Binder substitutions against a DUF1573 protein

The target is a DUF1573 domain-containing protein from Bacteroidota. Its binding site spans several strands, neighboring loops and part of a helix.

Target sequence: MKKILFVCLAAGLFACGTNDKKVSNADGMTAEEKSKAVIDTANFTTIQWLDSTNSMLGNIKEGQVVEVTYRFRNSGTKNLIFASVSASCGCTVPEKPEKPYAPGEEGVIKAKFDSKGRPHGEAQKMVYVQANTNPSMTTLSFKVNITE

Starting minibinder, 94 residues: ENFYEKLAKKFGADGKAKVTLKETPDEVEIVLKQGDKTLNIFIDKDDNSMVFFYQGKEEVDSIELPPPPPDFTEEDMEKQIRDVAKKYGIELSN

Modelled complex:
């Protein structure tokens, strides 16, 4: 379980005895370090969304897997760190960004939506992002019309 | 009064947690607030998967629960939500 492992890594604080772990190199950050960095106001930055946060996918045929994307830029002055990227349903699988984004750096939040076995008609699904922003949670959405 | 409305009222009955409920055709959002703690709960109405987002004074966290088996009951859902709330120290009314 990744959360249990992250909690066990938190217990590793006794090894260094400090909470001053650096945020500047997130490739080396543990999940606990990201979780604490995300709430620390000294680390806050801002996200500029380059695509609509409410994506319209139009019609898709049941059984199709489609990818939805939300481009962003770190528009603030600190590294942008993602603690989580999650979806509102099991039908949607987000891809969590692997690294922090330096000020001015661009990236993309991706999610795959699997329409197999889903009810026909209009559906709206959500992708939730926790990051070192204020507020820490951002909601992204997409609408899709599932046809035969 | 549907299950989610009853559940939100039950959770907040003793006033220790502030509970809000929002529903759309596709999703239920329950927000639990107690002191400096916030727990956002998102439930997919099609498959009953759940996502939890915690924000406390010193950290954030998230929990993703996949779609449960077909015999999953409303009582099971309430128990899962109470277990997560308990993990973060949020007291809910019975």
């Amino acid at each position: 379980m990744k959360k249990i492992l992250f909690v066990c890594l938190a217990a590793g604080l006794f090894a260094c005895g400090t909470n001053d772990k650096k945020v500047s190199n997130a490739d080396g950050m543990t999940a606990e370090e990201k979780s604490k960095a995300v709430i620390d106001t000294a680390n806050f930055t801002t996200i500029q969304w380059l695509d609509s946060t409410n994506s319209m996918l139009g019609n898709i045929k049941e059984g199709q897997v489609v990818e939805v994307t939300y481009r962003f830029r770190n528009s603030g002055t600190k590294n942008l760190i993602f603690a989580s990227v999650s979806a509102s349903c099991g039908c949607t699988v987000p891809e969590k960004p692997e690294k922090p984004y330096a000020p001015g750096e661009e990236g993309v939040i991706k999610a795959k939506f699997d329409s197999k076995g889903r009810p026909h008609g209009e559906a709206q699904k959500m992708v939730y992002v926790q990051a070192n922003t204020n507020p820490s949670m951002t909601t992204l959405s997409f609408k899709v019309n599932i046809t035969e | 009064e549907n299950f989610y409305e009853k559940l939100a009222k039950k959770f907040g009955a003793d006033g220790k947690a502030k509970v809000t409920l929002k529903e759309t055709p596709d999703e239920v959002e329950i927000v639990l607030k107690q002191g400096d703690k916030t727990l956002n709960i998102f439930i997919d109405k099609d498959d009953n998967s759940m996502v939890f987002f915690y924000q406390g004074k010193e950290e954030v966290d998230s929990i993703e629960l996949p779609p449960p088996p077909p015999d999953f009951t409303e009582e099971d859902m309430e128990k899962q939500i109470r277990d997560v709330a308990k993990k973060y120290g949020i007291e809910l009314s019975n």

All structures and binding effects here are model predictions, not experimental findings. Each step alters the best design so far, and its substitutions carry forward only where stated. Residues belong to the binder unless marked as the target's.

Step 1. Is there any binding penalty from Asp44 to Leu, Phe53 to Leu and Glu59 to Asp?

Result: None is predicted, and no bonus either. Leu44 cannot keep the salt bridge to target Lys125, but the binder shifts and Asp47 picks it up, perhaps compensating. Leu53 retains target Tyr128, Gln130 and Met137, while position 59 stays peripheral.

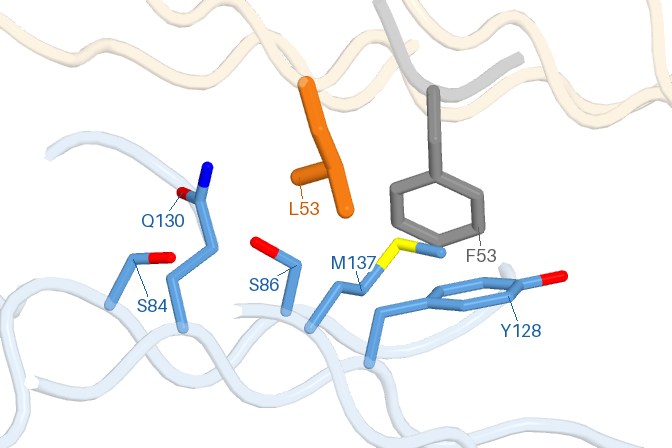
Phe53 (gray) to Leu (orange), with target Ser86, Tyr128, Gln130 and Met137 in blue. In every panel, a dashed line is a polar contact in that particular model; the text follows the consensus of the predictions, so the two can differ.

Step 2. Is binding diminished by Asp44 to Leu, Phe53 to Trp and Ile63 to Glu?

Result: Yes, predicted binding is greatly diminished. No reliable bound arrangement emerges, so contacts cannot explain why. Leu44 is tolerated in step 1, which casts suspicion on tryptophan's bulk or the new charge at strand position 63, previously without a steady partner.

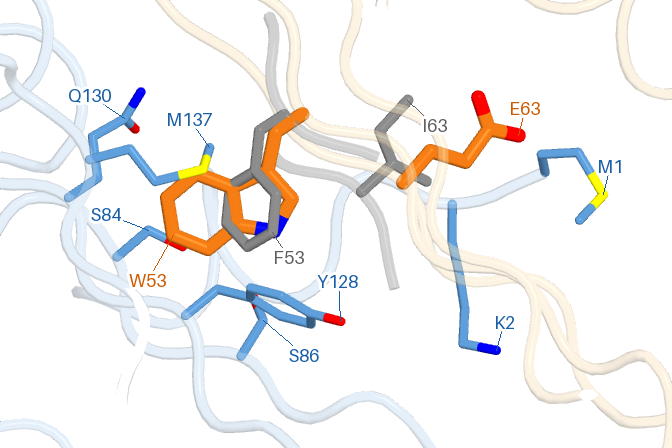
Phe53 to Trp and Ile63 to Glu, with target Ser86, Tyr128 and Met137.

Step 3. Do Asp26 to Ser, Val60 to Met and Glu64 to Val tend to improve or spoil binding?

Result: They are predicted to spoil it. Ser26 loses the hydrogen bond to the target's Gln124 backbone, and nonpolar Val64 loses the one to target Ser86. The longer Met60 leaves target Gln130 for target Ile39 and Ser136. Any of these could contribute.

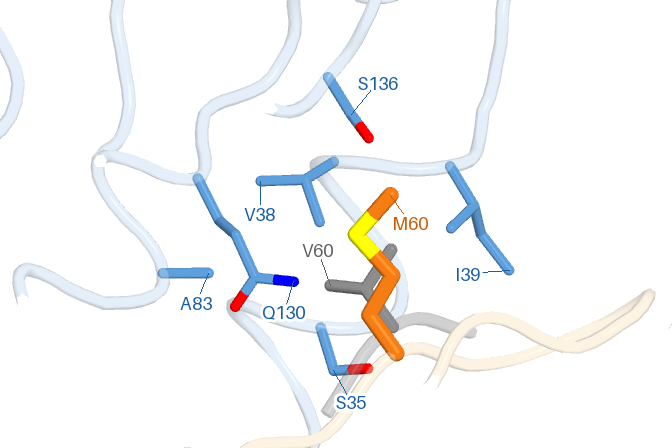
Val60 to Met, with target Ser35, Val38, Ile39 and Ser136.

Step 4. Is there any binding penalty from Asp44 to Tyr, Asp61 to Tyr and Pro67 to His?

Result: Yes, a large predicted penalty. The tyrosines remove charges that pair with target Lys125 and Lys3, and histidine replaces a rigid loop residue resting against target Gly90. The binder can no longer be placed with confidence, leaving the cause uncertain.

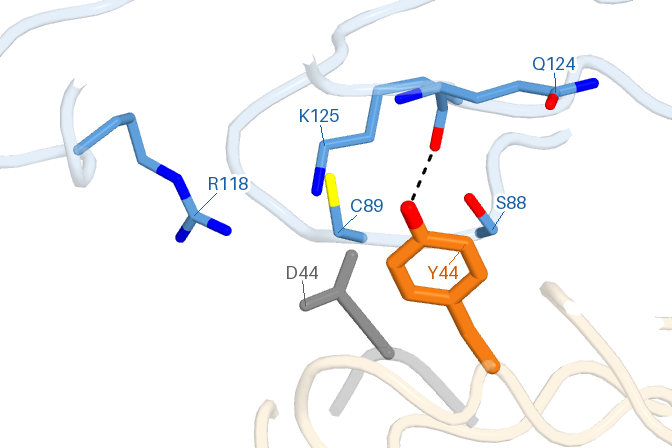
Asp44 to Tyr, with target Cys89, Arg118 and Lys125.

Step 5. Is binding diminished in the Asp61 to Ser variant?

Result: No, modelled binding is essentially undiminished. Serine gives up the salt bridge to target Lys3 and only grazes target Gln130, suggesting that this bridge contributes little.

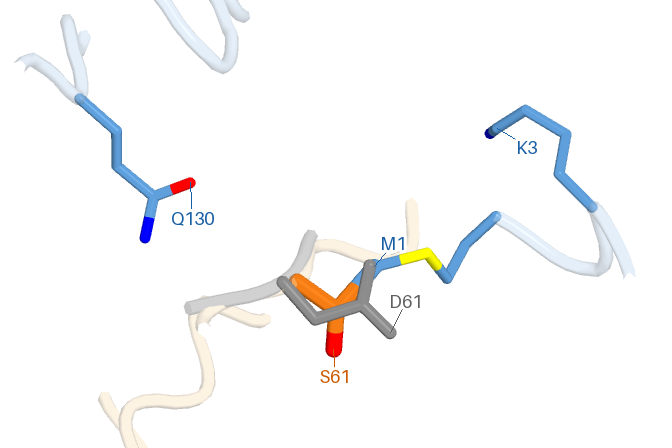
Asp61 to Ser, with target Lys3 and Gln130.

Step 6. Does Phe42 to Ile tend to improve or spoil binding?

Result: In the prediction, it seems to do neither. This strand residue stays against target Tyr128 while trading target Met137 for target Ser88. A branched hydrophobic side chain apparently substitutes adequately, perhaps helped by new hydrogen bonds from Glu27 and the Tyr54 backbone.

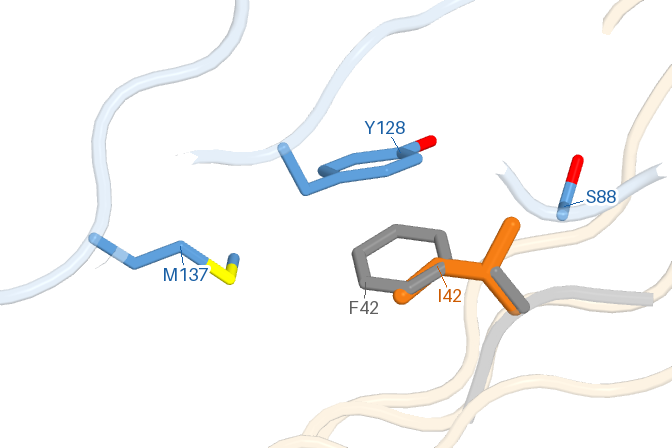
Phe42 to Ile, with target Ser88, Tyr128 and Met137.

Step 7. Is there any binding penalty from Glu58 to Asp?

Result: None; it brings a predicted bonus and carries forward. Either acid in this loop merely brushes Lys36 and Ile39 on the target's helix, so local contacts do not explain the gain. Elsewhere, Glu27 adds a hydrogen bond to target Ser88.

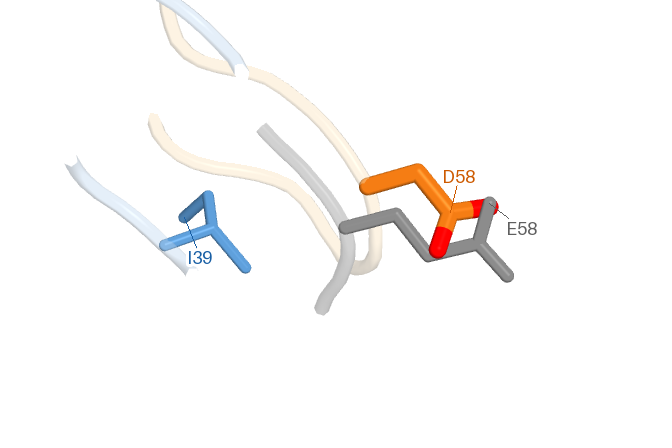
Glu58 to Asp, with target Ile39.

Step 8. Is binding diminished by Phe42 to Asn, Asp58 to Tyr and Glu59 to Asn?

Result: Yes, computed binding is diminished. Asn42 hydrogen-bonds to target Tyr128 but no longer reaches target Met137, and a small polar group may cover this hydrophobic patch poorly. Positions 58 and 59 remain marginal contacts, although losing Asp58 could also matter.

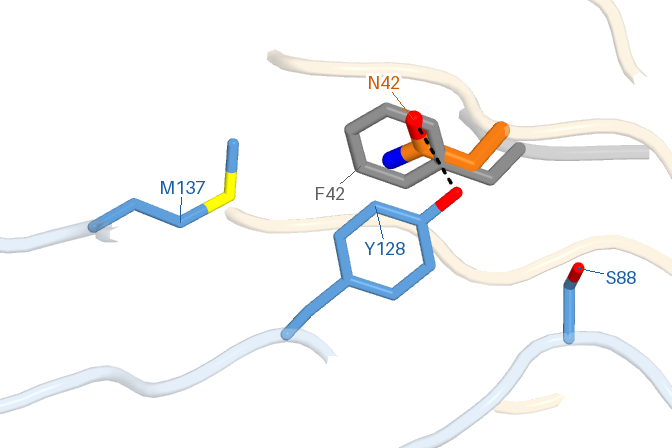
Phe42 to Asn, with target Ser88, Tyr128 and Met137.

Step 9. Do Glu59 to Arg, Val60 to Ala and Glu64 to Asp tend to improve or spoil binding?

Result: They are predicted to improve it, and all carry forward. Ala60 keeps target Val38 and gains a backbone-to-backbone hydrogen bond with target Ser35, perhaps because a smaller side chain lets its strand approach the helix. Arg59 brings positive charge near target Glu32, though contact is faint. Asp64 preserves the hydrogen bond to target Ser86. Their separate contributions are unknown.

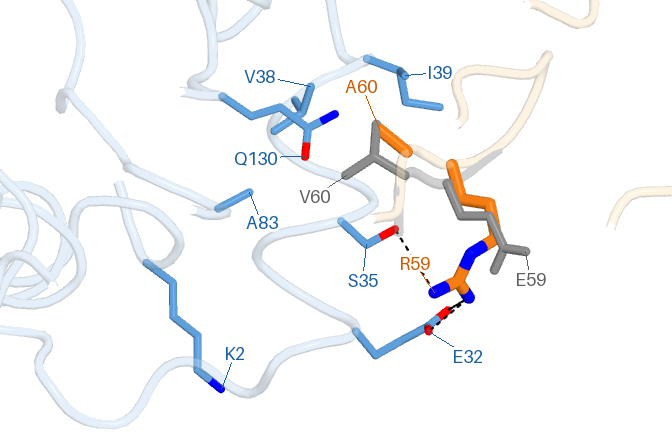
Val60 to Ala and Glu59 to Arg, with target Glu32, Ser35, Val38 and Ile39.

Step 10. Is there any binding penalty from Glu27 to Pro, Phe53 to Tyr and Ala60 to Val?

Result: Yes, a heavy one is predicted. Pro27 loses the hydrogen bond to target Tyr128 and, lacking a backbone amide hydrogen, may distort its strand. Tyr53 adds hydrogen bonds to the target's Ser84 and Tyr128 backbone, and Val60 regains target Gln130. Added contacts evidently guarantee little, but no single substitution can be blamed.

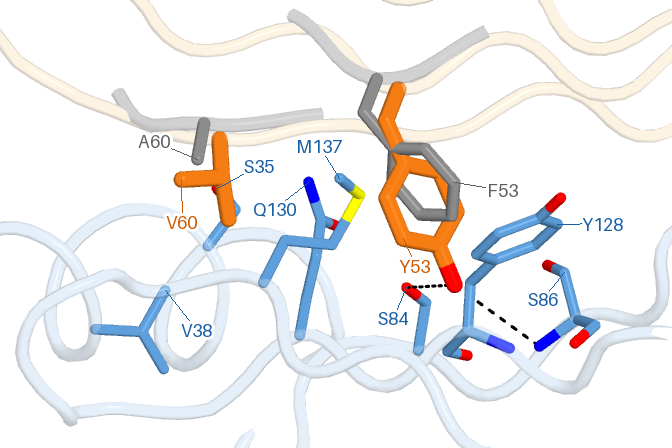
Phe53 to Tyr and Ala60 to Val, with target Val38, Ser84, Tyr128 and Gln130.

Step 11. Is binding diminished in the Phe42 to Leu variant?

Result: Yes, it is predicted to be diminished. Leucine keeps target Tyr128 but loses target Met137. Unlike isoleucine in step 6, tested on an earlier design, it gains no contact with target Ser88, which may explain the difference.

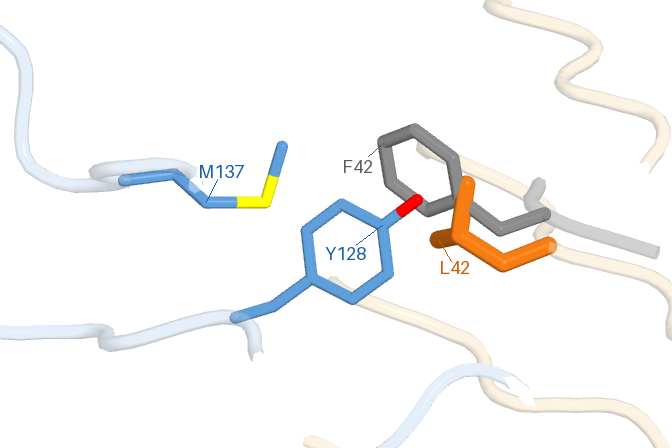
Phe42 to Leu, with target Tyr128 and Met137.

Step 12. Does Asp26 to Arg tend to improve or spoil binding?

Result: It is expected to spoil it. This loop residue leaves target Ala123 and Gln124 to hydrogen-bond with the target's Glu122 backbone. Phe42 also loses target Met137, and Ser49 moves from target Cys89 and Gly90 to target Ser88, suggesting that the long, positive side chain unsettles the wider interface.

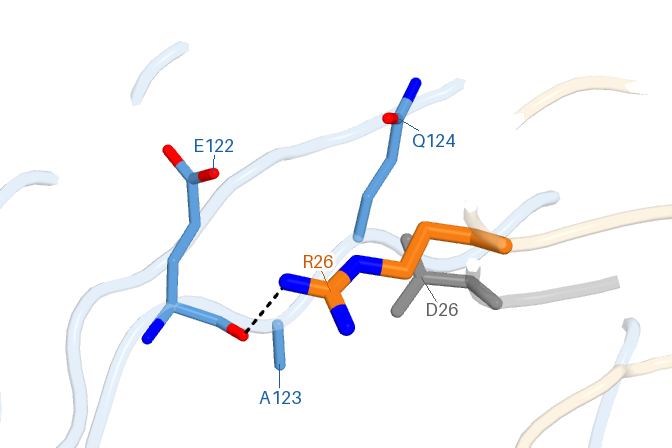
Asp26 to Arg, with target Glu122, Ala123 and Gln124.

Step 13. Is there any binding penalty from Asp26 to Asn?

Result: None is computed, and no bonus either. Asparagine only skims target Gln124, losing the hydrogen bond to its backbone and the contact with target Ala123. Neither that bond nor the negative charge seems essential.

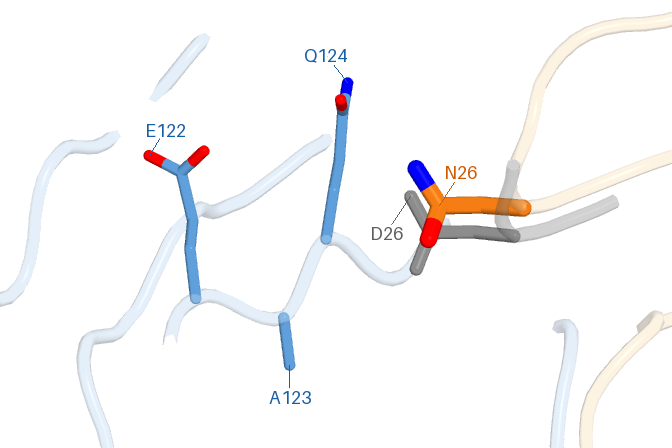
Asp26 to Asn, with target Glu122, Ala123 and Gln124.

Step 14. Is binding diminished by Glu27 to Arg, Asp58 to Glu and Asp64 to Ala?

Result: No, predicted binding stays about level. Arg27 still lies against target Met126 but loses the hydrogen bond to target Tyr128, while Ala64 loses that to target Ser86. Glu58 remains peripheral. New contacts may compensate: Val51 meets target Tyr128, and Ser62 hydrogen-bonds to target Ser84.

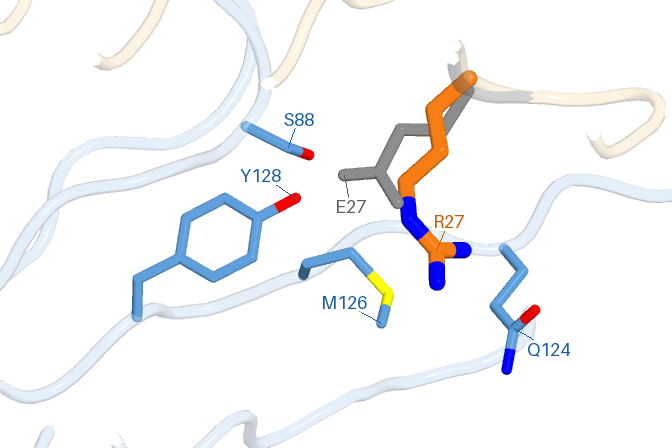
Glu27 to Arg, with target Met126 and Tyr128.

Step 15. Do Asp26 to Phe, Phe53 to Ile and Asp61 to Glu tend to improve or spoil binding?

Result: They improve modelled binding, and all are kept. Phe26 rests against target Ala123 and Gln124 without the former hydrogen bond. Ile53, whose branched shape suits a strand, retains target Tyr128, Gln130 and Met137. The Glu61 and Tyr54 backbones gain hydrogen bonds to target Gln130, Ser62 bonds to target Ser86, and Val51 reaches target Tyr128, although Ala60 loses its backbone-to-backbone bond. The strands may sit more snugly, but the credit belongs to the combination.

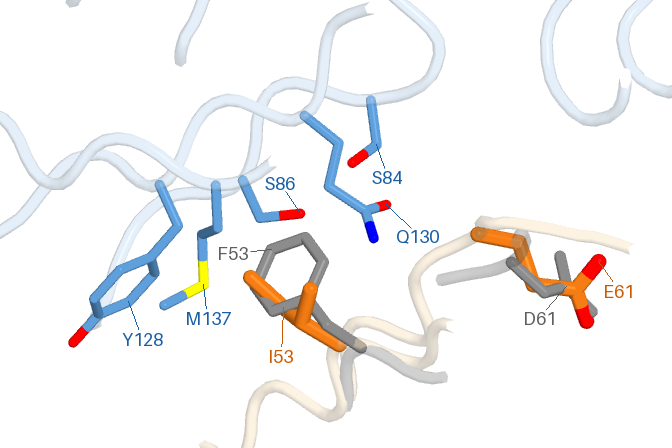
Phe53 to Ile and Asp61 to Glu, with target Ser86, Tyr128, Gln130 and Met137.

The overall best design combines steps 7, 9 and 15, carrying Phe26, Ile53, Asp58, Arg59, Ala60, Glu61 and Asp64. It is predicted to bind far better than the starting design, with a confidently modelled interface.

Final sequence: ENFYEKLAKKFGADGKAKVTLKETPFEVEIVLKQGDKTLNIFIDKDDNSMVFIYQGKDRAESIDLPPPPPDFTEEDMEKQIRDVAKKYGIELSN

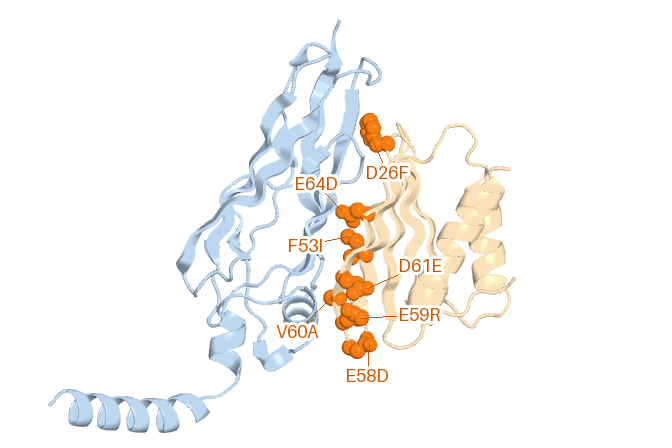
The whole final complex, with the target pale blue, the binder pale orange and side chains that differ from the start as orange spheres.

Against this target, the predictions favor hydrophobic strand residues around the target's Tyr128 and Met137: Phe42, Val51 and Ile53. Beside them, acidic Asp44, Asp46 and Asp47 engage the target's Arg118 and Lys125, while Ser49 hydrogen-bonds to the target's Gly90 backbone. The favored combination also places short polar side chains at 62 and 64 for target Ser86, a small one at 60 against the target's helix, and backbone groups within reach of target Gln130. Position 26 accepts Asp, Asn or Phe, and position 58 prefers Asp to Glu when changed alone.

The predictions disfavor Arg26 and Leu42 individually. Pro27, Asn42, Tyr44 and the larger aromatics Trp or Tyr at 53 also call for caution, though each appears only alongside other substitutions.